# Minibinder variants against the MTTase N-terminal domain

The target was the MTTase N-terminal domain of tRNA-2-methylthio-N(6)-dimethylallyladenosine synthase from Lachnoclostridium phytofermentans.

Target sequence: LTFNVQTFGCQMNAKDSEKLAGILETIGYVESDSEEADFVVYNTCTVRENANTRVYGRIGFLGNLKKKNPHMRIALCGCMMQESHVVEKIKKSYRFVDIVFGTHNIFKLAELIYARHT

Starting binder sequence: MSERWMTAAEFERELRRLIAENPESDIYESLLNYFELMAEKAGPGARFRFVRDEEYGDPVFLMKPQ

Predicted complex (target, then binder):
Amino acid sequence: LTFNVQTFGCQMNAKDSEKLAGILETIGYVESDSEEADFVVYNTCTVRENANTRVYGRIGFLGNLKKKNPHMRIALCGCMMQESHVVEKIKKSYRFVDIVFGTHNIFKLAELIYARHT
Amino acid sequence: MSERWMTAAEFERELRRLIAENPESDIYESLLNYFELMAEKAGPGARFRFVRDEEYGDPVFLMKPQ
């Protein structure tokens, strides 16, 4: 199984993206440069409105990819996912997104993925 | 797709047209979702414009306050 992590925002997010990759590799996923991976994570942490439009454009693109690859798993995390109204909008309007978690819950990713494998 | 600055009402109308014209794609509907979040915060004079993301080529938009 392959994974891809896309990082949006500042260099502080790059450290969290490295942790996410390490967790996925520990579980047995292999990193891929392609968003056509079995597990795709968008690590988002931008507060500027004009930068956020880019993130939403790419989330829509992932929806199109999942139509081609229905077994693909999509996770969203980062600072944007700490706002309750954003998370609620994602859960209602983006049903193809499988997992949403905040920056404080990076360690829960392994738990969530492990539960799905058992 | 118009790349001029629009009012919120004009921008929403154009975006809904793009959604209707592209039923197989989630991109424009995703942009509408974010536009609705921004419009709740924006003042009545805010303006919106379509642009292309330089890296991915996706349609996206910018907002500026009046």

None of these binders was made or assayed, and all structures and binding effects are computed predictions.

## Binder helix 2, strand 2 and the loop between the strands

The p.Tyr34Arg change was predicted to hurt binding. It replaced an aromatic ring in binder helix 2 with a flexible, positively charged side chain. Neither the starting binder nor the mutant could be placed reliably on the target, so contacts offered no explanation. The starting binder remained the parent sequence.

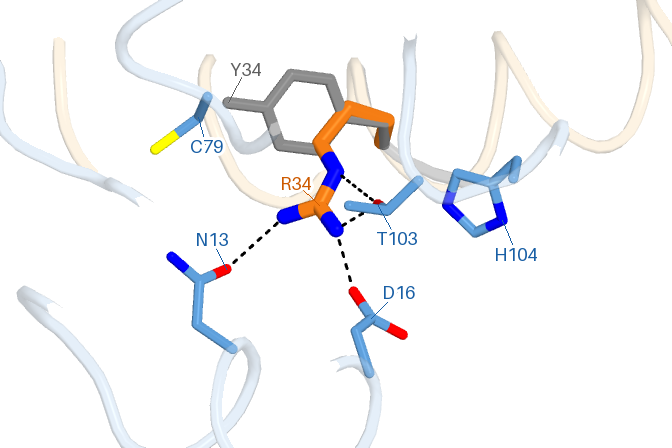
Binder change p.Tyr34Arg, with the old binder overlaid on the new pose, the old side chain gray, the new one orange, and target Asn13, Asp16, Cys79, Thr103 and His104 blue. Here and below, any dashes link polar atoms that lie close in one sampled model; only those that persist from model to model count as bonds in the text.

Carrying p.Glu36Lys, the binder formed a weaker predicted interaction with the target than the parent sequence did. This reversed a charge on helix 2, but the binding geometry was uncertain before and after, leaving the cause unknown. The change was dropped.

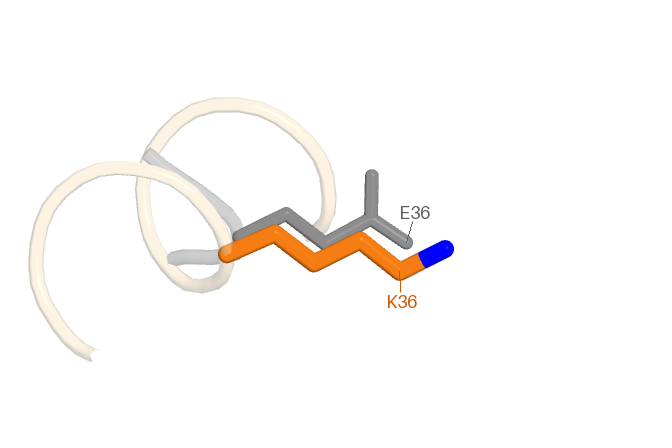
Binder change p.Glu36Lys, with the old binder overlaid on the new pose and no target residue near enough to draw.

With p.Tyr56Val, the binder was expected to bind less avidly. A small branched side chain took the place of a large aromatic one in the loop between the binder's strands. Again there was no trustworthy model of the complex to interpret, and the parent sequence stood.

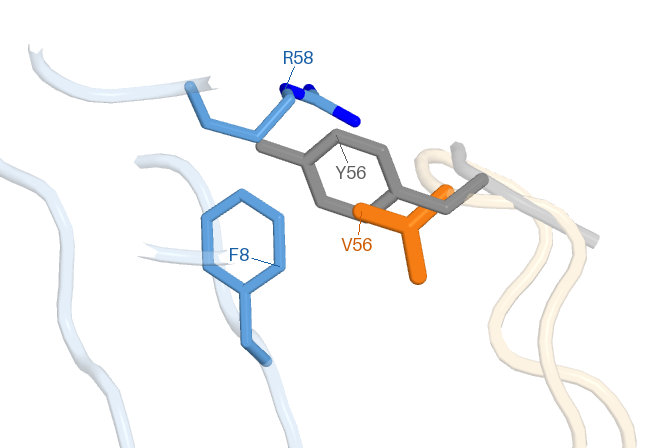
Binder change p.Tyr56Val near target Phe8 and Arg58, with the old binder overlaid on the new pose.

Once p.Ile27Val + p.Val60Ala were in the sequence, computed affinity was lower. Both shortened hydrophobic side chains, in binder helix 2 and strand 2 respectively. Poorer packing was a possible cause, though the placement was too uncertain to show it. Neither change was kept.

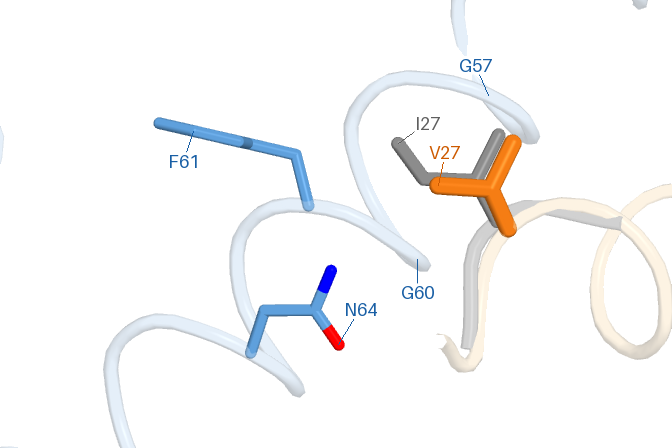
Binder change p.Ile27Val with target Gly57, Gly60, Phe61 and Asn64.

After p.Asp26His + p.Glu55Lys, the binder was predicted to bind far more tightly, and a well-defined complex emerged. Binder His26, in helix 2, lay against target Gly60, Gly63, Asn64, Lys67 and Phe96, with a backbone hydrogen bond to Asn64. Binder Lys55, in the loop, only grazed target Arg54. Glycines leave a helix surface open enough for a flat ring to approach, which suggested a role for the histidine, but the two changes were never separated. This mutant became the parent sequence.

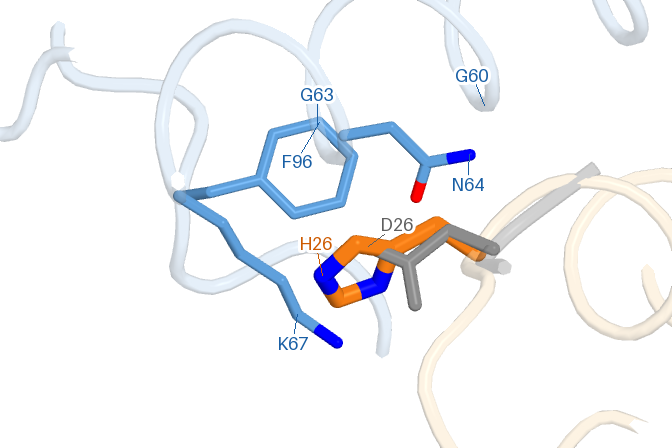
Binder change p.Asp26His with target Gly60, Gly63, Asn64, Lys67 and Phe96.

## The surfaces around target Arg54 and Lys89

The p.Glu36Tyr + p.Tyr56Asp changes were predicted to hurt binding severely. In the parent sequence, binder Glu36 formed a salt bridge with target Lys89, and binder Tyr56 rested against target Phe8, Arg54 and Arg58. The mutant gave up both the charge and the ring behind those contacts and no longer had a dependable binding position. Either loss could have been responsible, and both changes were discarded.

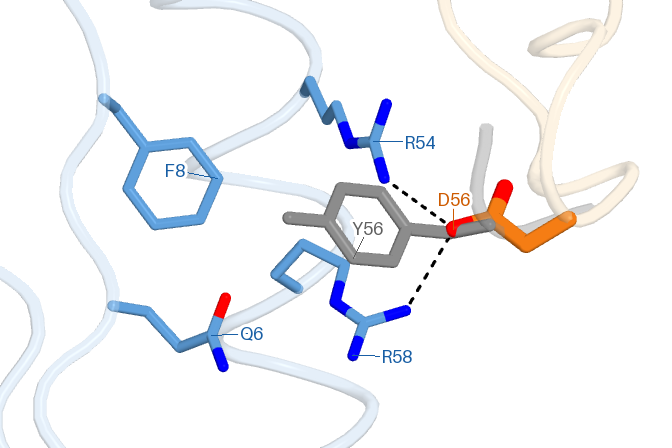
Binder change p.Tyr56Asp with target Gln6, Phe8, Arg54 and Arg58.

Carrying p.Val60Gln, the binder formed a modelled interaction that roughly matched that of the parent sequence. Binder Val60 had sat against target Thr53, whereas the longer glutamine reached target Arg54 and hydrogen bonded to its backbone. The new polar contact may have merely offset the lost hydrophobic one. Valine stayed in the parent sequence.

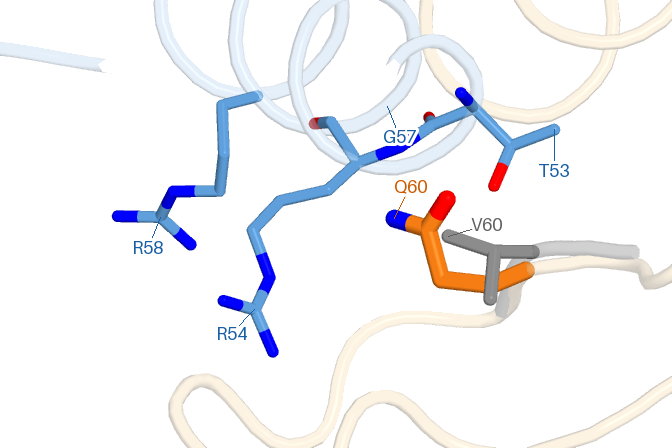
Binder change p.Val60Gln with target Thr53, Arg54, Gly57 and Arg58.

With p.Tyr34Ile + p.Asp53Ala, the binder was expected to bind much less avidly. Binder Tyr34 had nestled among target Glu49, Asn52, Thr53 and Tyr56 and hydrogen bonded to the Glu49 backbone. Binder Asp53, in strand 1, had formed a salt bridge with target Arg54. Neither nonpolar replacement could supply those polar bonds, which may explain why the mutant could not be placed with confidence. It was not kept.

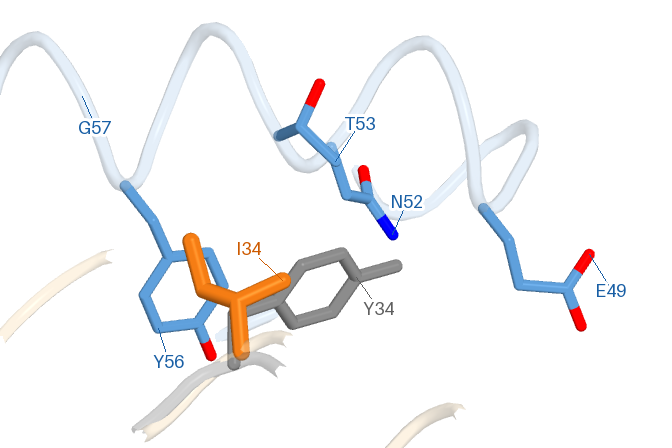
Binder change p.Tyr34Ile, overlaid on the parent's pose, with target Glu49, Asn52, Thr53, Tyr56 and Gly57.

Once p.His26Glu + p.Asn33Phe were in the sequence, predicted affinity was lower. Binder Glu26 kept most of the histidine's neighbours and added a salt bridge to target Lys67. Binder Phe33 touched target Tyr56, Ile90 and Ser93 as well as Lys89 and Tyr94, but lacked the hydrogen bond from binder Asn33 to target Tyr94. Elsewhere, binder Glu36 lost its salt bridge to target Lys89, and binder Tyr34 lost its packing against target Glu49. The added contacts apparently did not repay these losses, and the parent sequence was retained.

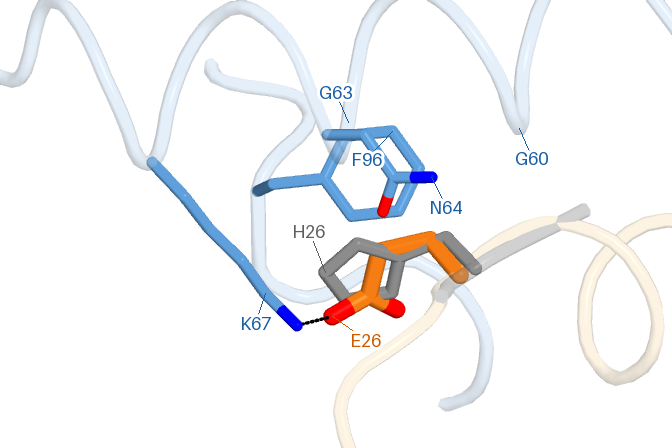
Binder change p.His26Glu with target Gly60, Gly63, Asn64, Lys67 and Phe96.

After p.Asp53Leu + p.Met63Gly, the binder was predicted to bind far more loosely, and its position on the target became uncertain. Leucine could not reproduce the charge pairing of binder Asp53 with target Arg54. Binder Met63 had made a backbone hydrogen bond to target Asn50; glycine can make such a bond too, but its flexibility may have loosened strand 2. The pair was dropped without either effect being isolated.

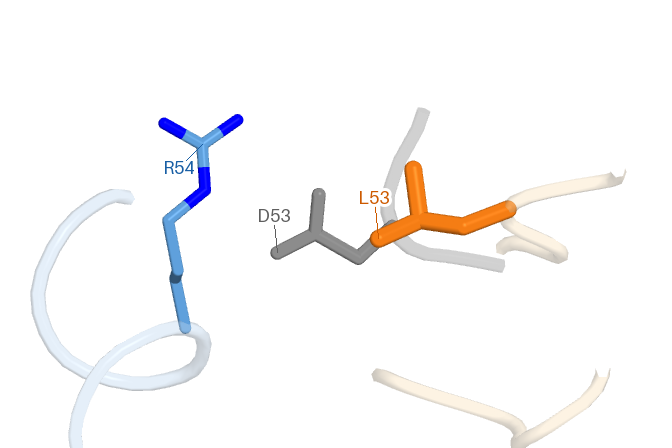
Binder change p.Asp53Leu, overlaid on the parent's pose, with target Arg54.

The p.Ser25Asp + p.Val60Ile changes were predicted to help binding greatly. Binder loop residue 25 still hydrogen bonded to target Asn64, and binder residue 60 still leaned on target Thr53, so the contacts did not explain the gain. Aspartate may have been a better hydrogen bond acceptor, or isoleucine may have filled the space more fully. Both changes entered the parent sequence.

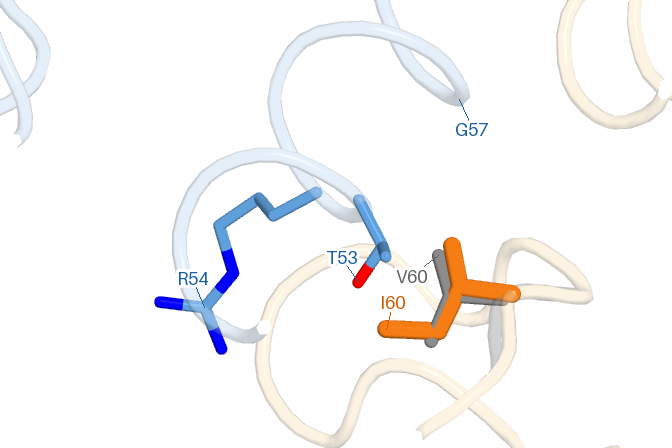
Binder change p.Val60Ile with target Thr53, Arg54 and Gly57.

## Along the target helix from Glu49 to Lys67

Carrying p.Tyr34Glu, the binder formed a far weaker computed interaction than the parent sequence, with no reliable binding geometry. Binder Tyr34 had hydrogen bonded to target Asn52 and the Glu49 backbone while contacting Asn52, Thr53 and Tyr56. Glutamate removed the ring and hydroxyl and would have brought a negative charge near target Glu49. This single change showed that the position mattered in its own right, and it was rejected.

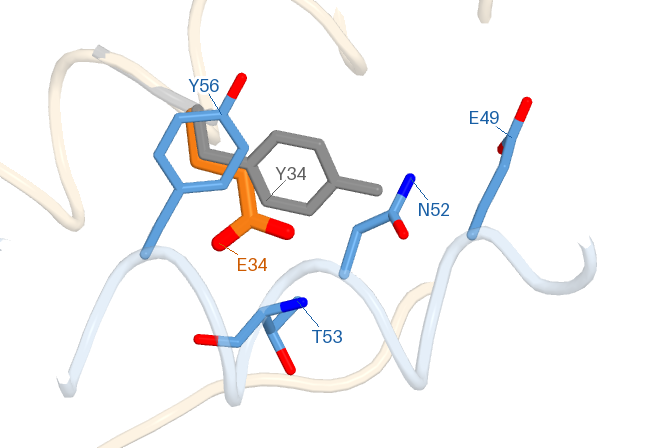
Binder change p.Tyr34Glu with target Glu49, Asn52, Thr53 and Tyr56.

With p.Ile27Val + p.Tyr34Leu, the binder was expected to bind much less avidly. Binder Val27 still met target Gly60 and Phe61, and binder Leu34 still met target Asn52, Thr53 and Tyr56, but the tyrosine's hydrogen bonds were gone. Hydrophobic contact alone seemed insufficient at position 34, although the smaller residue at 27 may have shared the blame. The parent sequence was unchanged.

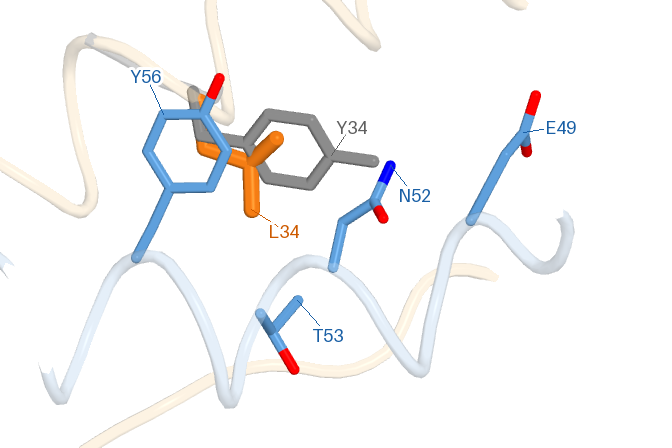
Binder change p.Tyr34Leu with target Glu49, Asn52, Thr53 and Tyr56.

Once p.His26Glu + p.Leu62Glu were in the sequence, modelled affinity was far lower. Binder Glu26 preserved the histidine's contacts and again paired with target Lys67. On strand 2, binder Glu62 hardly reached target Asn50, against which the leucine had rested, and binder Asn33 lost its hydrogen bond to target Tyr94. The extra salt bridge thus failed to rescue either Glu26 mutant, though each carried a second change. This one was also set aside.

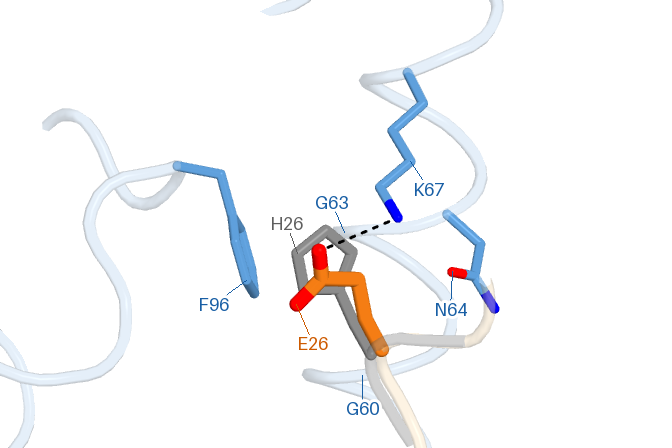
Binder change p.His26Glu beside target Gly60, Gly63, Asn64, Lys67 and Phe96.

After p.Asp58His, the binder was predicted to bind more tightly. Binder Asp58, in strand 2, had formed a salt bridge with target Arg58. Histidine hydrogen bonded to that arginine instead and lay against both it and target Gly57, while binder Met63 gained contact with target Glu49. A ring offering both packing and a polar bond appeared to suit this spot better than charge pairing alone. The change was carried into the parent sequence.

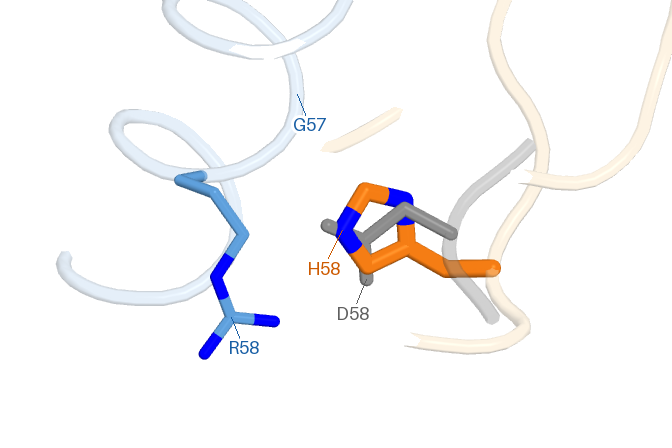
Binder change p.Asp58His with target Gly57 and Arg58.

## Between target Tyr56 and Tyr94

The p.Ser30Met + p.Asp53Gln changes were predicted to hurt binding badly. Binder Ser30, in helix 2, had hydrogen bonded to the backbone of target Tyr56 and engaged target Tyr94 through packing and hydrogen bonds. Methionine was larger and had no hydroxyl, while glutamine removed the charge facing target Arg54. The mutant had no well-defined place on the target and was discarded.

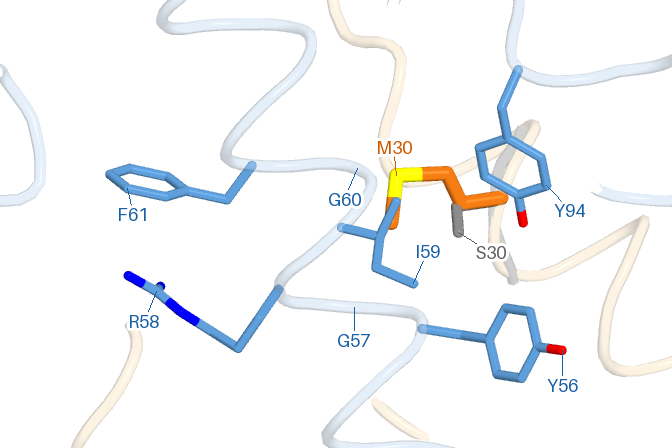
Binder change p.Ser30Met, overlaid on the parent's pose, with target Tyr56 through Phe61 and Tyr94.

Carrying p.Ser30Tyr, the binder formed a much weaker predicted interaction than the parent sequence and could not be positioned reliably. Tyrosine retained a hydroxyl, but at the end of a bulky ring. As with methionine, the side chain was probably too large for the space where serine had linked target Tyr56 and Tyr94. Serine was kept.

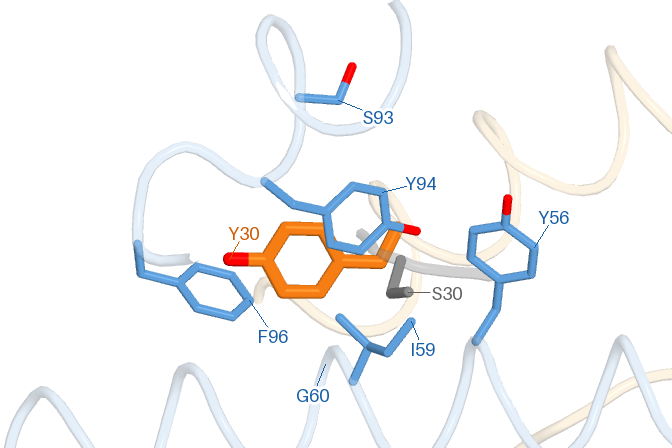
Binder change p.Ser30Tyr with target Tyr56, Ile59, Gly60, Ser93, Tyr94 and Phe96.

## The interface as a whole

The best design of the series carried p.Ser25Asp + p.Asp26His + p.Glu55Lys + p.Asp58His + p.Val60Ile. It was predicted to bind far better than the starting binder, through a confidently modelled interface.

Final binder sequence: MSERWMTAAEFERELRRLIAENPEDHIYESLLNYFELMAEKAGPGARFRFVRDEKYGHPIFLMKPQ

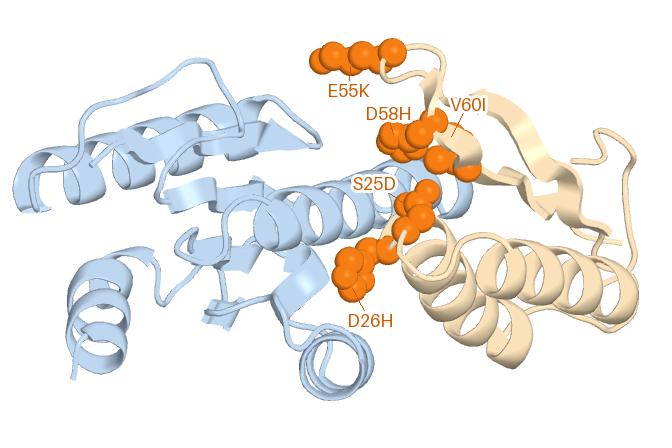
The whole final complex, with the target pale blue, the binder pale orange and the side chains that differ from the start as orange spheres.

On binder helix 2, the predictions favored histidine at 26 over target Gly60 and Gly63, a small hydrogen-bonding serine at 30, and tyrosine at 34 with both ring and hydroxyl. Single changes supported positions 30 and 34 directly, while the case for 26 rested on paired changes. Around them, binder Ile27 covered target Gly60 and Phe61, binder Asn33 bonded to target Tyr94, and the binder's acidic Glu24, Asp25 and Glu36 met target Lys67, Asn64 and Lys89 respectively.

On the binder's strands and their connecting loop, the predictions favored aspartate at 53 opposite target Arg54, rings at 56 and 58 against target Arg58, and hydrophobic residues at 60 and 62 against target Thr53 and Asn50. Of these, only His58 was isolated as a gain. Binder Phe61 and Met63 added backbone hydrogen bonds to target Thr53 and Asn50.

The predictions argued against bulk at binder position 30, replacing Tyr34 and, on the evidence of paired changes, removing the charge at 53. They also cautioned against adding a salt bridge or a larger hydrophobic group at the expense of existing hydrogen bonds and close packing.